Scientist: The target is a PKD domain-containing protein from Helicobacter.

Target sequence: MPDYNTDFDTTIIEIYVTKSIIAINEVISFHIVTSIELVEAEWDFGDGQTSTQKDNILKSYSKSGSYNVMLKALVSVQNEEYENDKTQEKFLIKEYFRNLEVLVC

Starting binder: QSEREYVVWYDRRRDTFYVRANGRTVPFPARSLARLRRTTSAAALSGLSRRTRAVILRVLIRMYRRIARRAQ

Modelled complex:
């Protein structure tokens, strides 16, 4: 079994939102700040709406409240390892979970 | 903030792809992947979300196609 314990300390995956304390029906946008290409993104905006867009998602909320916005980001990194066999393809697939709060007044 | 890891690799001697997930290693013999187009058994990767299984399947199929081309 190959060693898959890869250090991702330099990987950046973070949610950026244009404004996090907003009015009812105020339009904001969500972005992923990332140092690595994403294979998939899944958003849950906390009000029952979801998205699979990777960037530049326009969103508004029709009711006041506190909303927990969640992101699941999937990445795939291809590694080669030399062993007695020649080329041995290895992929590391990681799921990252991020969240933030949007307060709608 | 949290993360989960999955490892996918090919063992040339056994002609088998492996997926390491949730402390388990699941084999996918290459001959069984030659027949997969649209369905991967959900039971083999149970406990993973549908989208995560789809990503793993795409990786497996991509790796299989590369191996098949090289073998002629």
């Amino acid at each position: 079994m190959p060693d898959y314990n890869t250090d991702f300390d330099t990987t950046i995956i973070e949610i950026y939102v244009t404004k996090s304390i907003i009015a009812i029906n105020e339009v904001i946008s969500f972005h992923i700040v990332t140092s690595i290409e994403l294979v998939e993104a899944e958003w849950d905006f906390g009000d029952g709406q979801t998205s699979t867009q990777k960037d530049n998602i326009l969103k508004s909320y029709s009711k006041s409240g506190s909303y927990n916005v969640m992101l699941k980001a999937l990445v795939s990194v291809q590694n080669e390892e030399y062993e007695n066999d020649k080329t041995q393809e290895k992929f590391l697939i990681k799921e990252y979970f991020r969240n933030l709060e949007v307060l709608v007044c | 903030q949290s993360e989960r890891e999955y490892v996918v690799w090919y063992d040339r001697r056994r002609d088998t792809f492996y997926v390491r997930a949730n402390g388990r290693t699941v084999p996918f013999p290459a001959r069984s992947l030659a027949r997969l187009r649209r369905t991967t058994s959900a039971a083999a990767l149970s406990g993973l979300s549908r989208r995560t299984r789809a990503v793993i399947l795409r990786v497996l199929i991509r790796m299989y196609r590369r191996i098949a081309r090289r073998a002629q």

Colleague: All structures and outcomes here are computed, and none has been measured.

Scientist: The first round puts R4H+V7Q in the binder's first strand and R62N in its second helix. What happens?

Colleague: Predicted binding is essentially unchanged. Neither version settles into a reliable position on the target, so there are no contacts to compare, and we keep the starting design.

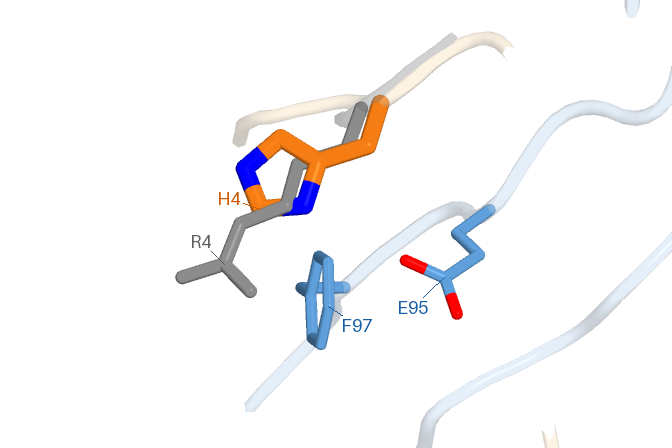
Binder replacement R4H near target E95 and F97, with the old side chain gray, the new one orange and target residues blue. Each close-up shows one of several predicted models, with close polar atoms joined by dashes; the description keeps to bonds found in a majority of the models.

Scientist: What about E5T in the first strand, with R51I+M63F in the second helix?

Colleague: Predicted binding is much stronger, and this becomes the best design so far. A defined complex appears, with binder T5 against target K94, I51 against target E40 and E42, and F63 against target E89 and F91. The binder's first strand pairs with a target strand through backbone hydrogen bonds. Nonpolar packing may help seat the helix, but the replacements share the credit.

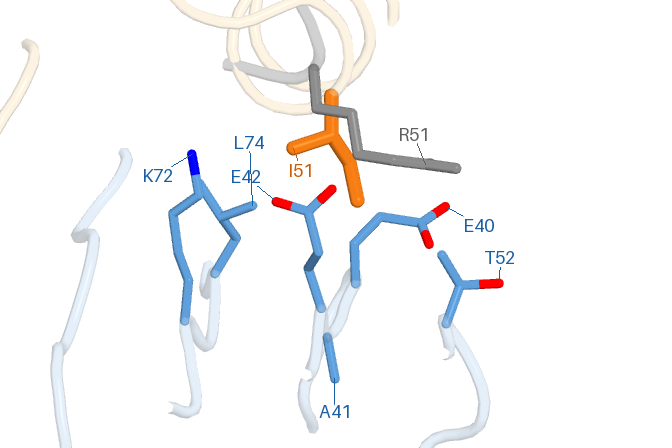
R51I beside target E40, E42, K72 and L74.

Scientist: Building on that, how does V8F+I51L+R58M fare?

Colleague: It is computed to be highly unfavorable, with no dependable docking. Binder V8 had a backbone hydrogen bond to target F91, I51 lay against target E40 and E42, and R58 formed a salt bridge with E40. Methionine cannot supply that charge, and phenylalanine may crowd the paired strands.

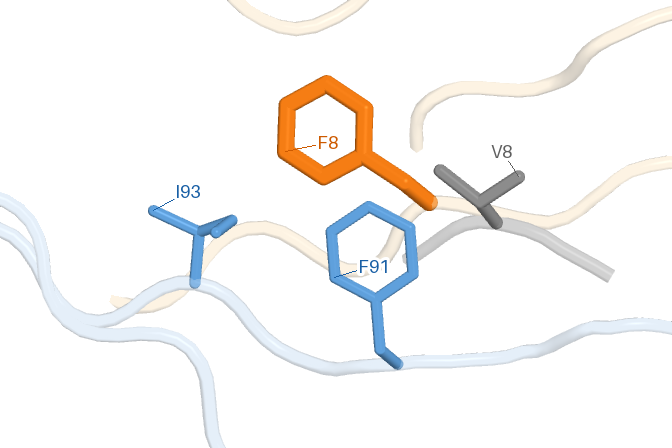
V8F near target F91 and I93.

Scientist: And V8F+I56L+R58Y?

Colleague: This is expected to be a far weaker binder, again without a clear placement. Binder I56 had rested on target I93, and leucine branches differently. As in the previous round, V8 and the charge at 58 change together, so their effects can't be separated.

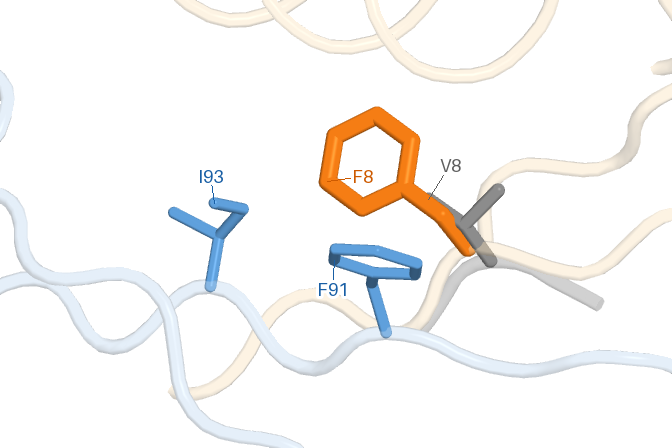
V8F with target F91 and I93.

Scientist: Suppose we take V8A with R66D in the second helix.

Colleague: That is predicted to destabilize the complex severely, leaving its arrangement uncertain. Binder R66 had a hydrogen bond to target Q78, contact with F91 and a salt bridge to E89, which aspartate would probably repel. Alanine also suits a strand less well than valine.

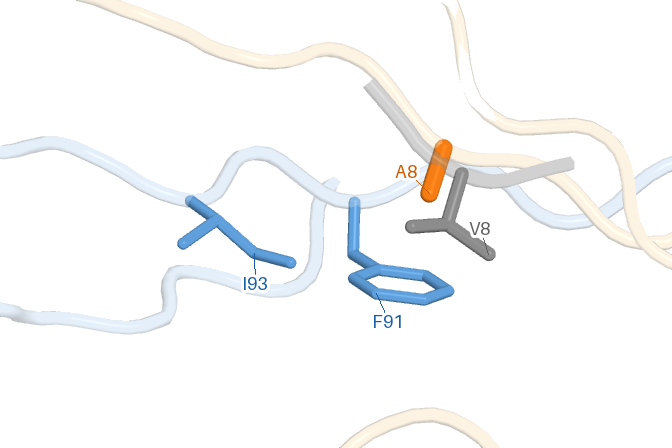
V8A alongside target F91 and I93.

Scientist: What does S2V, early in the first strand, do together with F63V?

Colleague: Predicted binding is much weaker. Binder V2 keeps the backbone bond to target F97 and adds packing there, but V63 touches target F91 without reaching E89. Hydrogen bonds from binder T52 to target K72 and binder R66 to target Q78 disappear, despite gains elsewhere. The smaller side chain at 63 may support the helix less well.

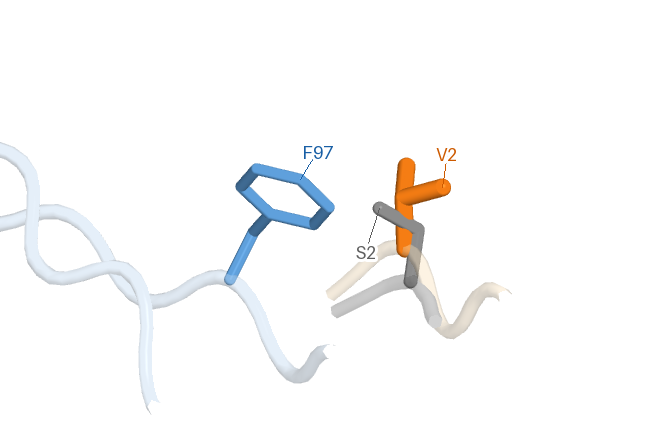
S2V next to target F97.

Scientist: Next is E3H in the strand, with V59I+R66N in the helix.

Colleague: The combination is computed to be strongly unfavorable, and no trustworthy complex emerges. Binder E3 had lain against target Y96, and V59 against target F91 and I93. Isoleucine might overfill that spot, while asparagine cannot reproduce binder R66's salt bridge to target E89.

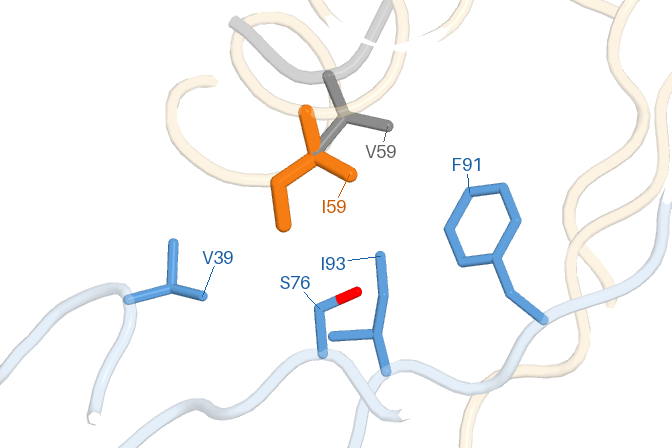
V59I among target V39, S76, F91 and I93.

Scientist: How about R4M+Y6E+V55P?

Colleague: We expect a far weaker binder, with no reliable docking. Binder R4 and Y6 had backbone bonds to target E95 and I93 respectively, and Y6 also packed on both and hydrogen-bonded to E95. Glutamate removes that ring and brings like charge near E95. Proline may distort the helix where binder V55 met target V39, E40 and L74.

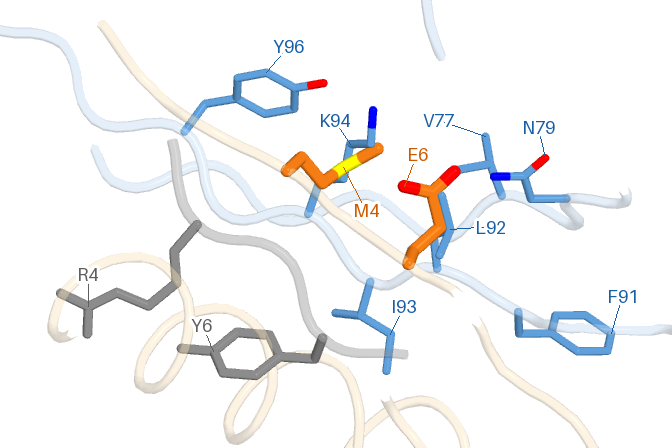
Y6E and R4M, overlaid on the earlier design's pose, with target residues including F91, I93, K94 and Y96.

Scientist: What follows from T5V+A34P+I51R, with position 34 in the first helix?

Colleague: Predicted binding is weaker. Binder V5 adds target Y4 and L92 to its contact with K94, and R51 forms salt bridges with target E40 and E42. Position 34 makes no lasting contact either way. Those gains don't explain the result; proline may disturb the fold, or isoleucine may fit better at 51.

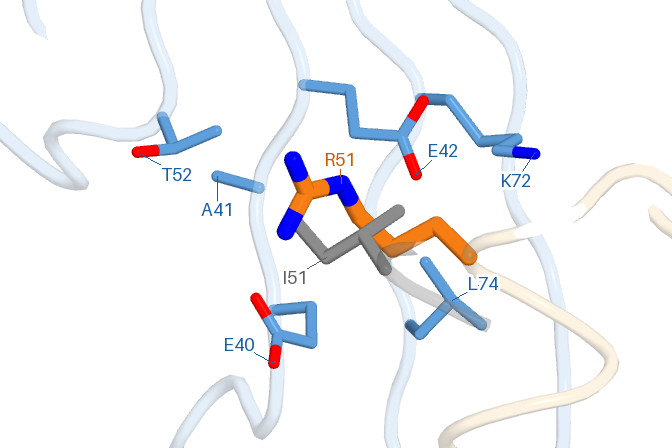
I51R near target E40, E42, K72 and L74.

Scientist: And E3D+V59A+R66Q?

Colleague: That is computed to be unfavorable. Binder D3 stays against target Y96, gaining a salt bridge to R98 and a hydrogen bond to F97's backbone. However, binder A59 keeps only target I93, losing F91, and Q66 merely grazes target Q78. Binder S2's backbone bond to F97 also goes. The losses plausibly outweigh the gains.

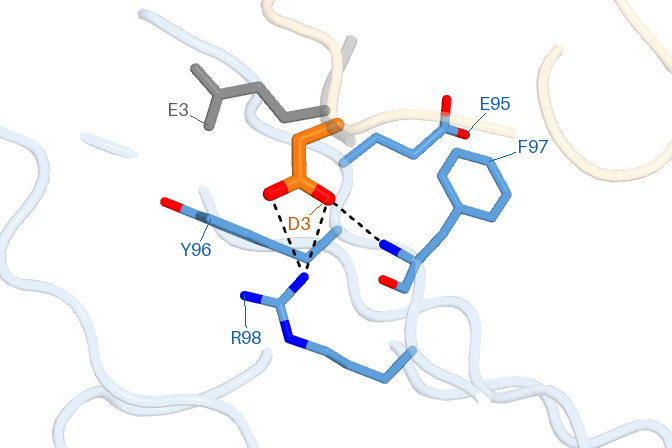
D3 in place of binder E3, near target Y96, F97 and R98.

Scientist: What about S2G with A54R in the second helix?

Colleague: This is predicted to stabilize the complex and becomes the best design so far. Binder G2 keeps the backbone bond to target F97 and adds a hydrogen bond to R98, perhaps through glycine's flexibility. Binder R54 forms a salt bridge with target E40, where alanine had no steady contact. Either could account for the gain.

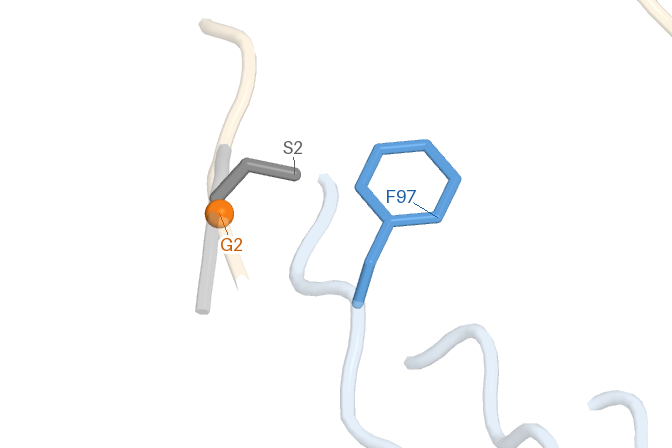
S2G beside target F97.

Scientist: From there, what does G2I+F63L+R66F give?

Colleague: It is expected to be a weaker binder. Binder I2 retains the bond to target F97 but loses the one to R98. Binder L63 holds target F91 but not E89, and F66 only rests against E89, giving up the salt bridge and the hydrogen bond to target Q78. Nonpolar side chains can't replace those polar links.

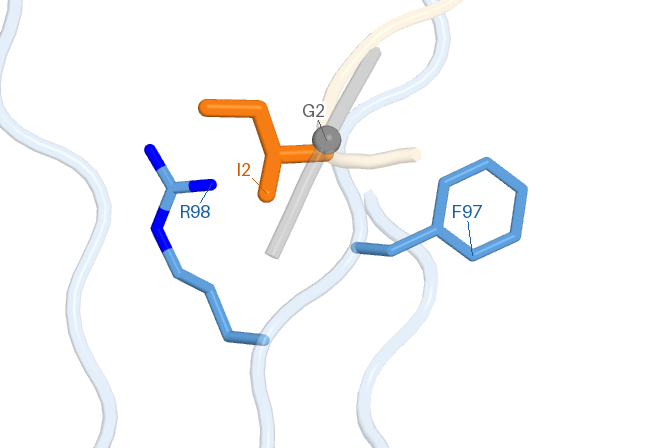
G2I near target F97 and R98.

Scientist: Now V59Q+R62D+R66W, all in the second helix.

Colleague: Predicted binding is weaker. Binder Q59 hydrogen-bonds to target S76 and still touches I93, but leaves F91. Binder D62 loses arginine's faint contact with F91. Binder W66 lies against target M1, P2 and E89, without the salt bridge. Removing positive charge near an acidic residue and putting an amide in a nonpolar patch could both cost something.

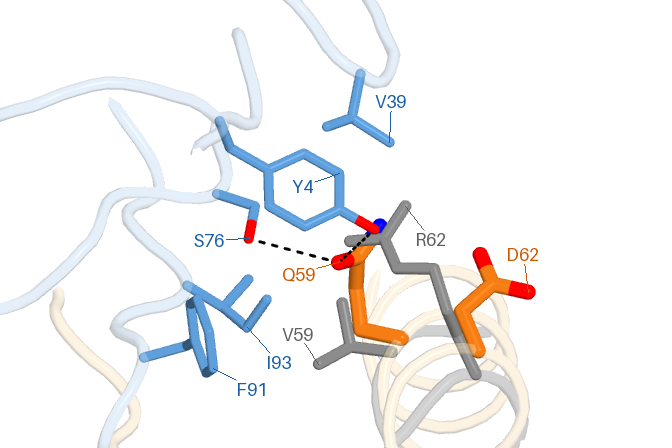
V59Q and R62D with target Y4, V39, S76, F91 and I93.

Scientist: How does E3L fare with T52P, near the start of the second helix?

Colleague: The pair is predicted to destabilize the complex greatly. Binder L3 touches target K94 as well as Y96, but P52 loses threonine's packing on target L74 and E95 and its hydrogen bond to E95. Neighboring binder S49 and I51 lose contacts too, suggesting that proline unseats this end of the helix.

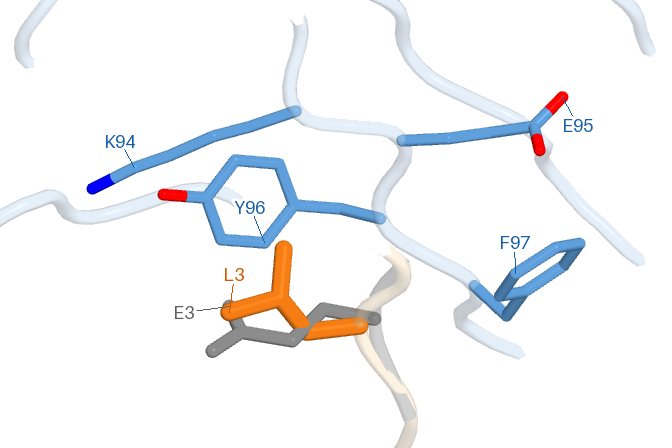
E3L near target K94, E95, Y96 and F97.

Scientist: And E3F+I51A+F63L?

Colleague: This is computed to be very unfavorable. Binder F3 touches target D9 and Y96, but A51 keeps only target E42, losing E40 and L74. Binder L63 has no stable contact, and R66 loses its bond to target Q78. Smaller side chains probably loosen the helix at both ends.

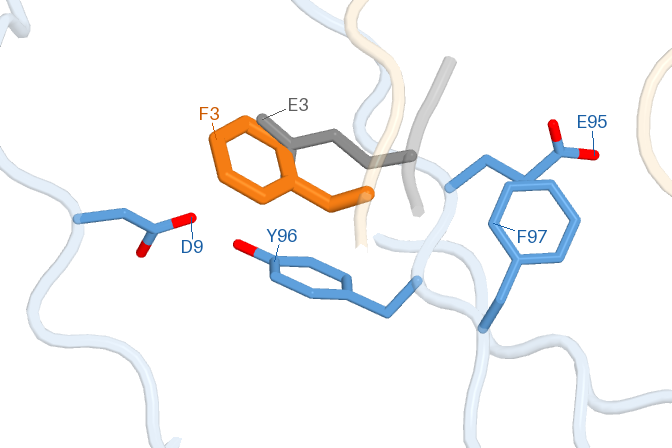
E3F beside target D9, Y96 and F97.

Scientist: What happens with E3D+R66N?

Colleague: The result is expected to be a weaker binder. Binder D3 again links to target F97 and R98, but G2 loses its bonds to those same residues, so this may be only an exchange. Binder N66 loses arginine's links to target Q78 and E89.

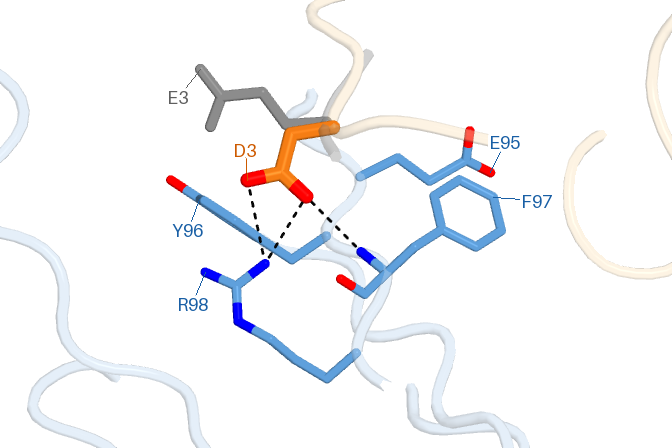
E3D with target E95, Y96, F97 and R98.

Scientist: What about Q1E at the binder's tip, V7A in the first strand and N22L in a loop?

Colleague: Predicted binding is stronger, making this the best design so far. Binder E1 settles against target R98, which glutamine only brushed, though it also nears the like-charged target E14. Binder A7 touches target E89 instead of K90 and L92, while position 22 stays out of contact. Binder V8 gains a backbone bond to K90, and W9 meets E89. Closer strand pairing may be the benefit, even though binder F63 leaves E89 and R66 loses target Q78.

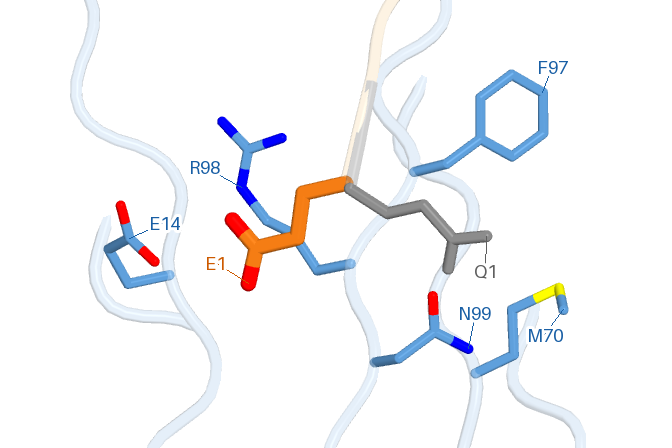
Q1E near target E14, F97, R98 and N99.

Scientist: On that design, what does E1D+R4D do?

Colleague: It is predicted to destabilize the complex substantially. Binder D1 still touches target R98. Binder D4 keeps the backbone bond to target E95, but loses packing on F97 and sits near E95's negative charge. Binder V8's bond to target K90 also disappears. Repulsion may disturb the pairing.

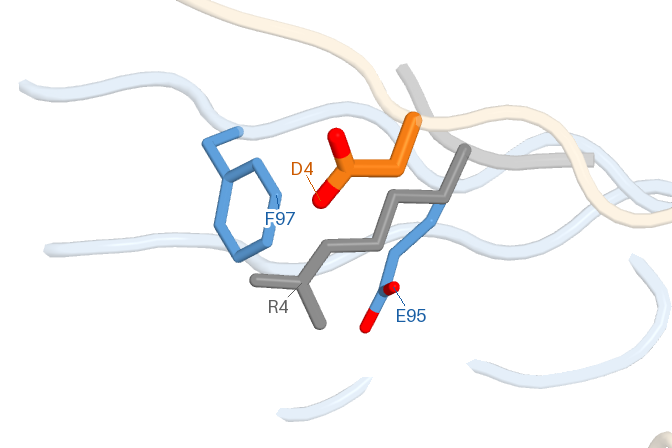
R4D beside target E95 and F97.

Scientist: And R4E+A7Q+R66T?

Colleague: Predicted binding is far weaker. Binder E4 likewise keeps the E95 backbone bond but loses target F97. Binder Q7 hydrogen-bonds to target K90 and packs on K90 and L92, yet V8's backbone bond to K90 goes. Binder T66 makes no steady contact, whereas arginine sat near the like-charged K90. An acid at 4 may again be costly.

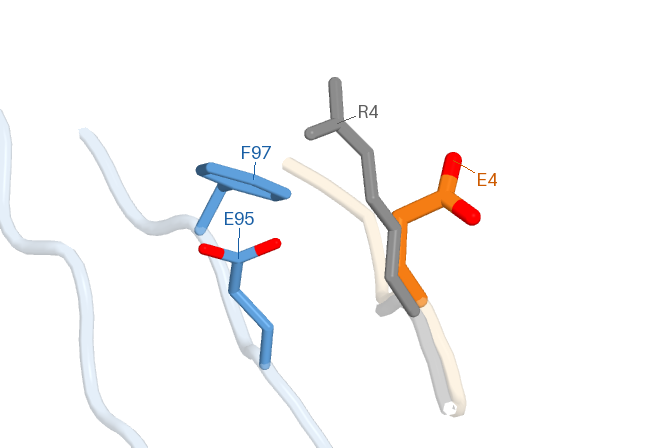
R4E near target E95 and F97.

Scientist: Which design is best overall?

Colleague: The one carrying E5T+R51I+M63F, S2G+A54R and Q1E+V7A+N22L. It is expected to be a much stronger binder than the start, with a confidently modelled interface.

Its sequence is: EGERTYAVWYDRRRDTFYVRALGRTVPFPARSLARLRRTTSAAALSGLSRITRRVILRVLIRFYRRIARRAQ

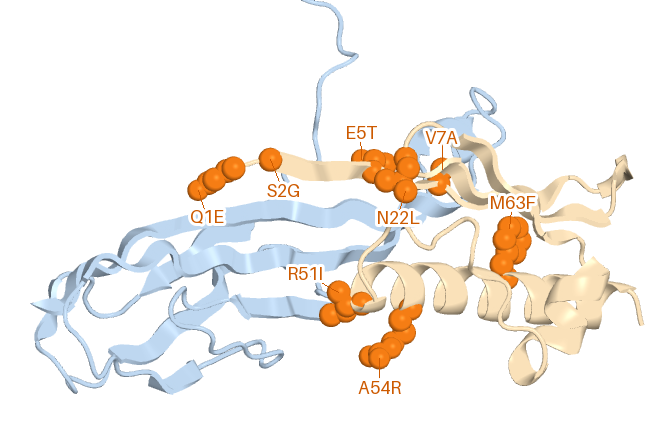
The final complex, with the target pale blue, the binder pale orange and side chains that differ from the start as orange spheres.

Scientist: So what does this target want from a binder?

Colleague: The predictions favor a strand paired along target K90 to F97 through binder positions 2, 4, 6 and 8, with flexible glycine at 2, arginine at 4, aromatic tyrosine at 6 and valine at 8. Beside it, they favor a helix with branched, nonpolar I51, V55, I56 and V59 and aromatic F63, covering target V39, L74, F91, I93 and their neighbors. Binder S49 and T52 supply hydrogen bonds around target K72 and E95, and R58 supplies positive charge for target E40. Arginines at 54 and 66 are carried along, though their salt bridges are absent from the final model.

The predictions disfavor acids at binder 4 or 6, proline in the contacting helix, and smaller side chains at 51, 59 or 63. Replacements always came in groups, so each preference is an inference, and extra contacts often accompanied weaker predicted binding when existing strand pairing or helix packing was lost.